# Side-chain swaps in a minibinder against a Hyphomonadaceae thioredoxin

An arginine stands out at this binding site on Hyphomonadaceae thioredoxin, placing a positive charge just ahead of a β-strand and beside a patch of phenylalanines and leucines. The binder is a 73-residue miniprotein. All structures and outcomes here are computed predictions, and none comes from an experiment.

Target sequence: MSRDEGSFLLDVWAPWCGPCRMMAPSFAEAAKHFDGNLRFFKLNTEAHPEGGAALNVRGIPALLLFQDGSVIDQRSGVMTAPTIIQWVNSLNILKTSA

Starting binder: SLSKEVLERFREALKQYDPRTIRQLIQVFEIARRIMEAEGGPVSIEPEGKLKADAKTVEEVEEYIRVLRELLQ

Predicted complex (target, then binder):
């Protein structure tokens, strides 16, 4: 059931992670930029010190970009809104739906 | 397990979403399930600043997924 599911961005974070909290405004700003053309979800891992080892994430904050049910790229570490926007745009995932 | 009240609030918050978004949310909750299976402990999902979906066990994540699948029917 991965066909025609489109793309979304997942922010993997935790409250104890200072850099994650620093990125939150940037993630929100990037979400507003795309405004329904790309869904932005947040996953709070709370008490998981490895922060998503099951997803091959090497650290948090981590941004995972999904297309049609698969992770097609990911980034770790704090990103600014312009950097997130540039990264998403470089992958050409939205041109087919617009 | 989650109370009926929690699940109804979750359903009400998400019933206006299009099927594609609901399918995407199912993927996110399945990711949370994998993390919990691998590492234990609670998770929380935030569908674009809507209701927080807190889960303490894999079974609770599965209850959210069941609601999402019902919304697709």
């Amino acid at each position: 059931m991965s066909r025609d599911e489109g793309s979304f961005l997942l922010d993997v974070w935790a409250p104890w992670c200072g850099p994650c909290r620093m990125m939150a405004p940037s993630f929100a700003e990037a979400a507003k930029h795309f405004d329904g053309n790309l869904r932005f979800f947040k996953l709070n891992t709370e008490a998981h010190p490895e922060g998503g080892a099951a997803l091959n994430v090497r650290g948090i904050p981590a941004l995972l970009l999904f297309q049609d049910g698969s992770v097609i790229d990911q980034r770790s570490g704090v990103m600014t809104a312009p950097t997130i926007i540039q990264w998403v745009n470089s992958l050409n995932i939205l041109k087919t739906s617009a | 397990s989650l109370s009926k009240e929690v699940l109804e609030r979750f359903r009400e918050a998400l019933k206006q979403y299009d099927p594609r978004t609901i399918r995407q949310l199912i993927q996110v909750f399945e990711i949370a399930r994998r993390i919990m299976e691998a590492e234990g402990g609670p998770v929380s999902i935030e569908p674009e600043g809507k209701l927080k979906a807190d889960a303490k066990t894999v079974e609770e994540v599965e209850e959210y997924i069941r609601v999402l699948r019902e919304l697709l029917q």

The binder's second helix lies across target F8, L10 and F41, while its first strand pairs with target K42 and N44. Each variant is built on the incumbent, the best design so far, and its swaps carry forward only if it replaces that design.

## 1. P42R and P47L

Binder P42 rests against target E46, and P47, in the first strand, grazes target F41. With both swaps in place, the binder is predicted to bind far better and becomes the incumbent.

R42 keeps the contact with target E46, while L47 lies against target R39 and F41. Target R39 also gains binder Y17 as a neighbour and loses its salt bridge to binder D18. Better packing and a strand freed of proline may contribute, but neither swap is tested alone.

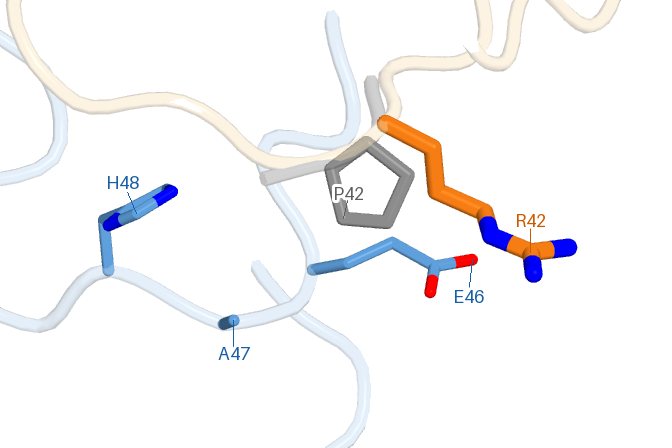
P42R near target E46, A47 and H48, with the old side chain gray, the new one orange and target residues blue. Dashes in these pictures mark polar contacts in a single prediction; the text counts only contacts that most of the models share.

## 2. E39D and L47F

Binder E39, ending the second helix, hydrogen-bonds with target H48 and A53, and L47 covers target R39 and F41. The binder bearing these swaps is expected to stick about as well as the incumbent, which stays.

D39 still reaches both partners, and F47 adds target F40. The salt bridge to target R39 passes from binder E48 to D18, so gains and losses may cancel.

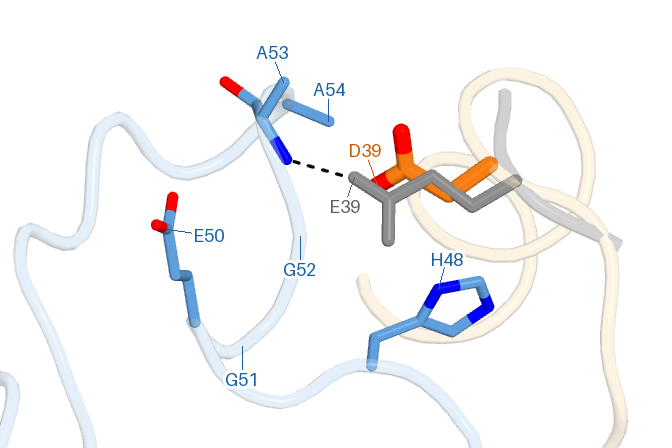
E39D beside target H48, G51 and A53.

## 3. R23T and L47R

Binder R23 brushes target D4 and E5, while L47 sits on target R39 and F41. In predicted binding, the advantage goes to the incumbent.

T23 makes no lasting contact, and R47 brings its positive charge close to target R39. Backbone hydrogen bonds to target H48 also disappear. Charge repulsion is a plausible cost, though T23 may share the blame.

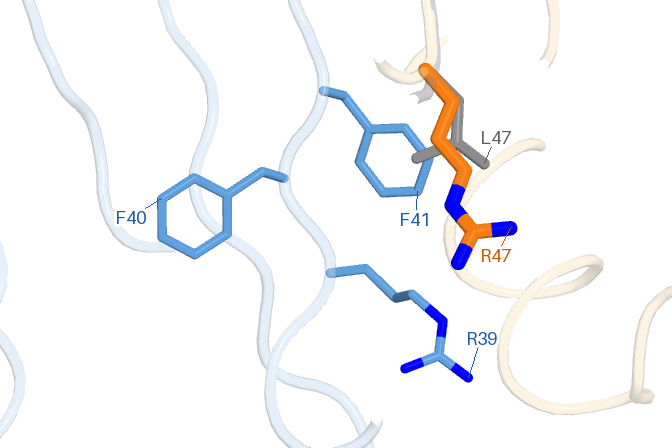
L47R beside target R39, F40 and F41.

## 4. T21I and S44M

Binder T21 hydrogen-bonds to target R39, and S44 pairs backbones with target N44. Modelled binding deteriorates after these swaps.

M44 preserves the pairing, but I21 has no hydroxyl to offer the arginine. Losing that bond, along with backbone bonds to target H48, may explain the decline.

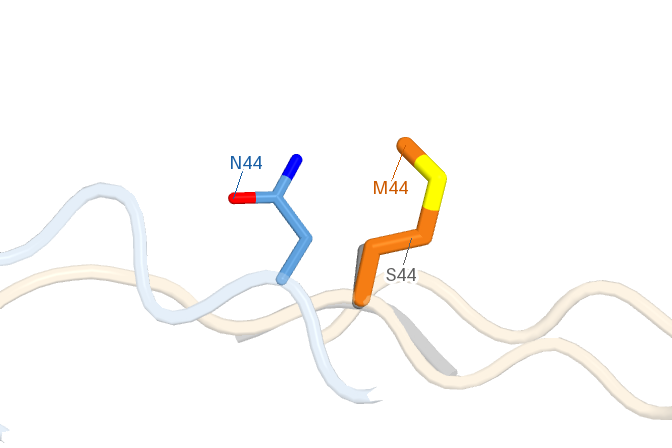
S44M opposite target N44.

## 5. E39K and L47Y

Binder E39 engages target H48 and A53, and L47 touches target R39 and F41. Should the binder carry these swaps, its predicted affinity holds roughly steady, and the incumbent remains.

K39 lies against target H48 and G51 without the former hydrogen bonds, while Y47 adds target F40. As in variant 2, position 47 appears to accept an aromatic ring, and position 39 seems not to require glutamate.

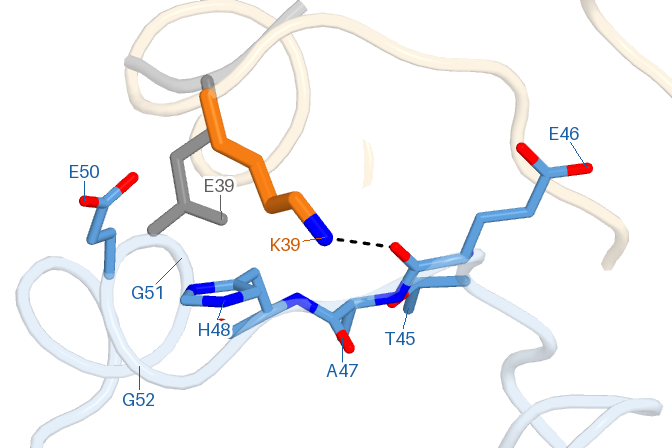
E39K near target H48, E50 and G51.

## 6. Q27N and R42P

Binder Q27 touches target F8 and bonds to the target G69 backbone, while R42 leans on target E46. With these swaps, the binder is computed to bind about the same, and neither is kept.

N27 retains target F8 and bonds to target E5, and the restored proline still meets target E46. This suggests that variant 1 owes more to L47 than to R42, although Q27N clouds the comparison.

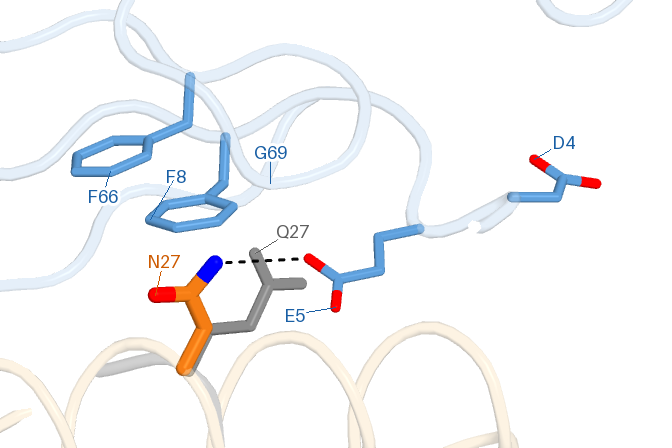
Q27N among target E5, F8 and G69.

## 7. A32V and E46A

Binder A32 skims target L43, and binder E46 pairs backbones with target K42. This variant is predicted to stick far worse than the incumbent.

V32 now presses on target L43, and A46 keeps the pairing. Elsewhere, binder I31 leaves target L10, and E48 loses its salt bridge to target R39. Valine may crowd the helix, or alanine may forfeit attraction to the target lysine, but the contacts do not clearly explain so large a loss.

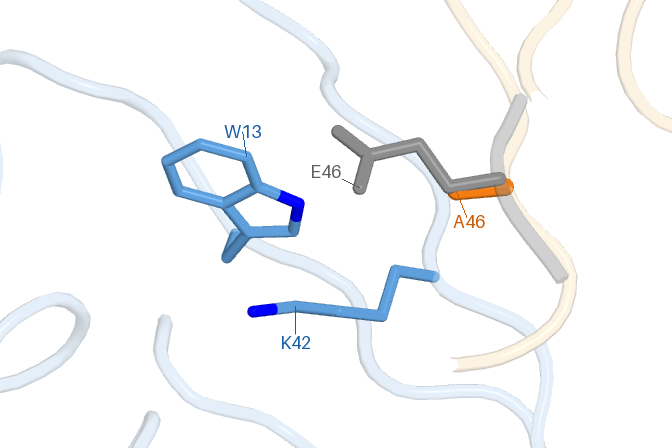
Binder E46A near target W13 and K42.

## 8. Y17F, I35Y and A38K

Binder Y17 rests on target R39, I35 only grazes target L43, T45, G51 and L55, and A38 has no stable partner. The predicted advantage goes to the variant, which becomes the incumbent.

Y35 settles against target T45, G51 and L55, and K38 reaches target A54, while F17 largely withdraws from target R39. Binder E48 gains backbone pairing with target F40. The larger helix side chains plausibly fill unused space, though no single swap can be credited.

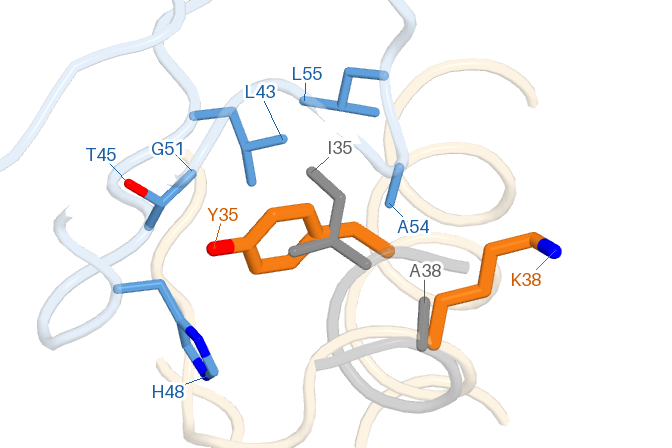
I35Y and A38K near target T45, G51, A54 and L55.

## 9. R20S, K38Y and S44L

Binder R20 contacts target E5, K38 contacts target A54, and S44 pairs with target N44. Computed binding weakens after these swaps.

All three contacts survive, and Y38 adds target A53, but binder E39 and E48 lose some packing. Removing an arginine near the acidic target D4 and E5 may reduce electrostatic attraction.

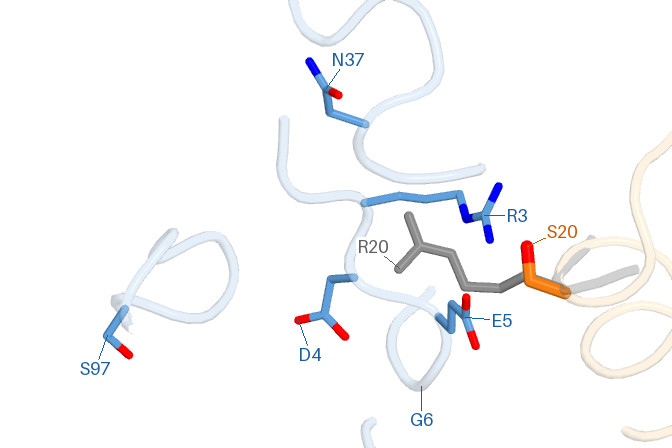
R20S near target D4, E5 and G6.

## 10. V43L and E48R

Binder V43 touches target L43, while E48 forms a salt bridge with target R39 and hydrogen bonds with the target F40 backbone. If the binder carries these swaps, its expected affinity falls.

The new leucine keeps valine's contact, but R48 only brushes target A28 and F40. The reversed charge probably disfavours this loop's approach to target R39.

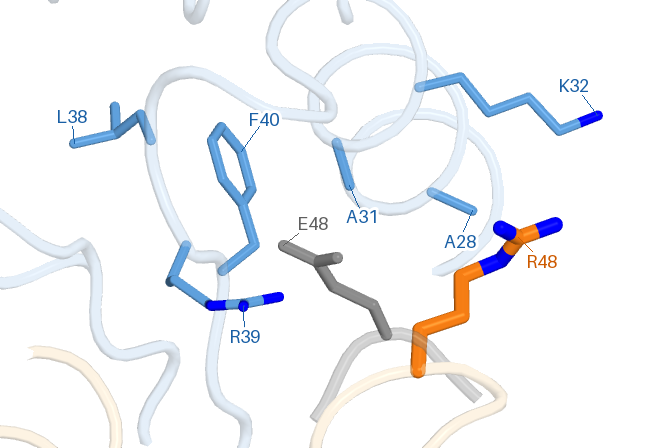
E48R near target A28, R39 and F40.

## 11. L25I and I45Y

Binder L25 lies on target F41, and I45 lightly touches target K42 and L43. With both swaps in place, the binder is predicted to bind worse.

I25 retains its partner and Y45 meets target L43, but binder R23, Q27 and V43 each lose a contact. A bulky ring or a β-branched helix residue could shift the fit of helix and strand.

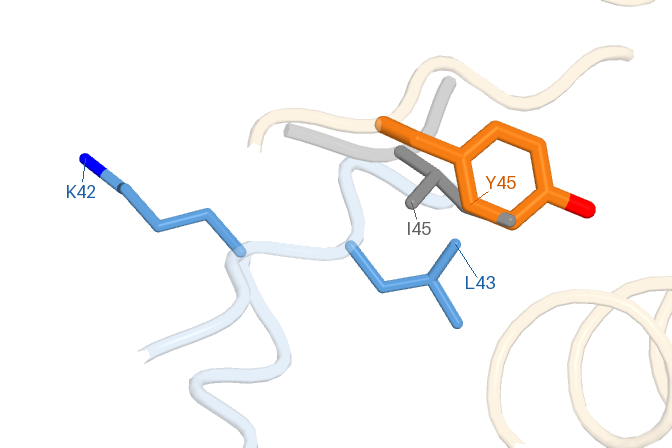
I45Y beside target K42 and L43.

## 12. L25P, K38R and I45V

Binder L25 and K38 contact target F41 and A54 respectively, and I45 skims target K42 and L43. The resulting binder is modelled to stick far worse than the incumbent.

Local contacts change little, yet binder R20, Q27 and E48 lose interactions. Proline lacks the amide hydrogen that a helix needs, so distortion of the second helix is a likely contributor.

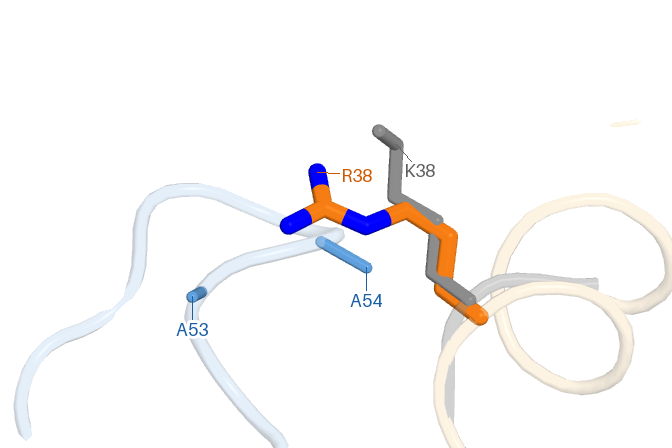
K38R beside target A53 and A54.

## 13. I45H, L47G and E48F

Binder I45 grazes target K42 and L43, L47 covers target R39 and F41, and E48 grips target R39 and F40. The incumbent has a large predicted advantage.

H45 reaches target F41, but G47 offers no side chain, and F48 touches target R39 without glutamate's polar bonds. This end of the strand appears to lose both packing and anchoring.

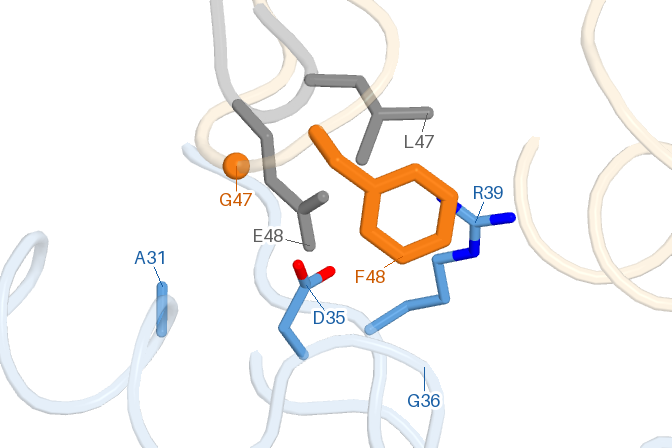
E48F and L47G near target A31, D35 and R39, with the old binder laid onto the new pose.

## 14. A32L and I45D

Binder A32 and I45 both lightly touch target L43, and I45 also skims target K42. Predicted binding deteriorates sharply.

No reliable bound arrangement emerges, so new contacts cannot be assigned. Crowding at position 32 or a charge in the nonpolar surroundings of position 45 could be responsible.

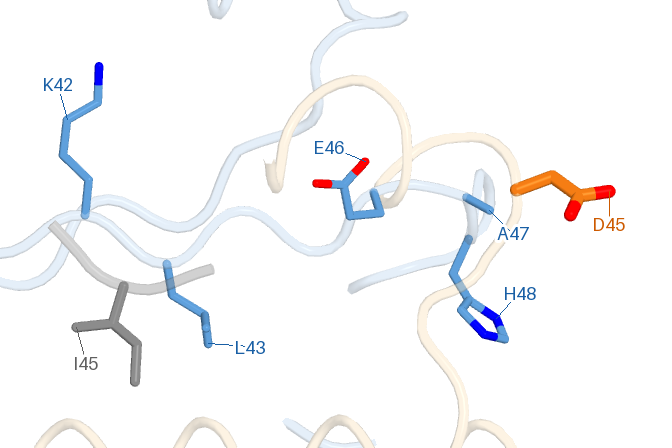
I45D near target K42 and L43, with the variant laid onto the earlier design's pose.

## 15. S44Q and K50W

Binder S44 pairs with target N44, and K50, in the second strand, scarcely reaches target R39. Should the binder carry these swaps, its computed affinity stays about level, and the incumbent stands.

Q44 keeps the pairing and adds packing, while W50 remains peripheral. Binder E48 loses its salt bridge but retains backbone pairing with target F40, suggesting that the bridge is dispensable here.

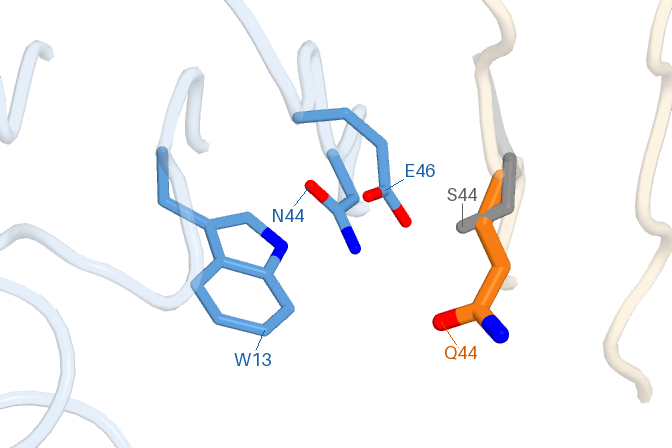
S44Q near target W13, N44 and E46.

## 16. T21E, Q27L and S44Y

Binder T21, Q27 and S44 hydrogen-bond with target R39, G69 and N44 respectively, and Q27 also touches target F8. With these swaps, the binder is predicted to bind far worse.

E21 forms a salt bridge with target R39 and Y44 keeps the pairing, but L27 retains only target F8. Binder E48 also loses backbone pairing with target F40. The lost hydrogen bonds may outweigh the new charge pair.

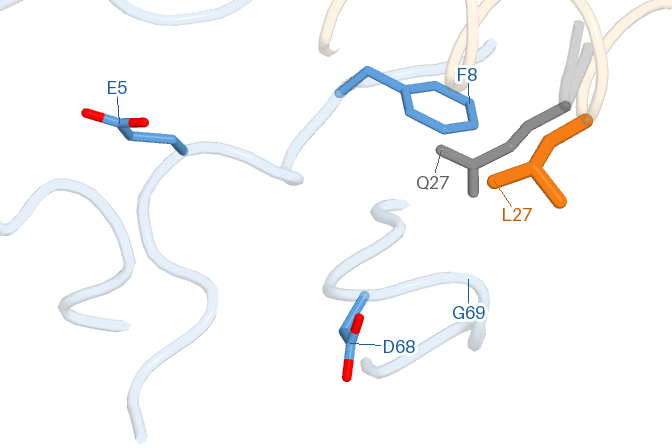
Q27L among target E5, F8 and G69.

## The best design and what the target favors

Variant 8 is best overall, carrying Y17F, I35Y, A38K, P42R and P47L. Its interface is confidently modelled, and its predicted binding is far better than that of the starting design.

Final binder: SLSKEVLERFREALKQFDPRTIRQLIQVFEIARRYMEKEGGRVSIELEGKLKADAKTVEEVEEYIRVLRELLQ

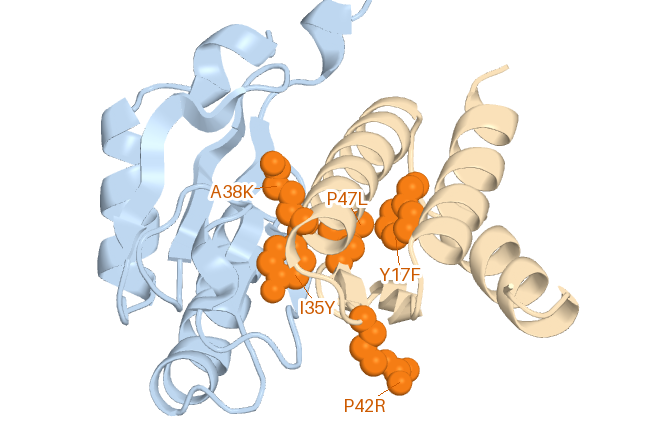
The final complex, with the target pale blue, the binder pale orange and side chains that differ from the start as orange spheres.

The predictions favor a helix whose nonpolar L25, V28 and I31 cover target F8, L10, F41 and F66, with hydrogen bonds from binder T21, Q24 and Q27. Farther along, they favor a design with larger side chains, Y35 and K38, reaching the surface around target A54 and L55.

They also favor backbone pairing from binder positions 44, 46 and 48 to target N44, K42 and F40, with leucine or an aromatic residue at binder position 47 and glutamate retained at 46 and 48. Binder positions 39 and 42 appear tolerant.

Because swaps come in combinations, the cautions are inferences. The predictions disfavor positive charge at binder positions 47 and 48 beside target R39, glycine at 47, proline within the helix, added bulk at 32, and replacement of T21 or I45.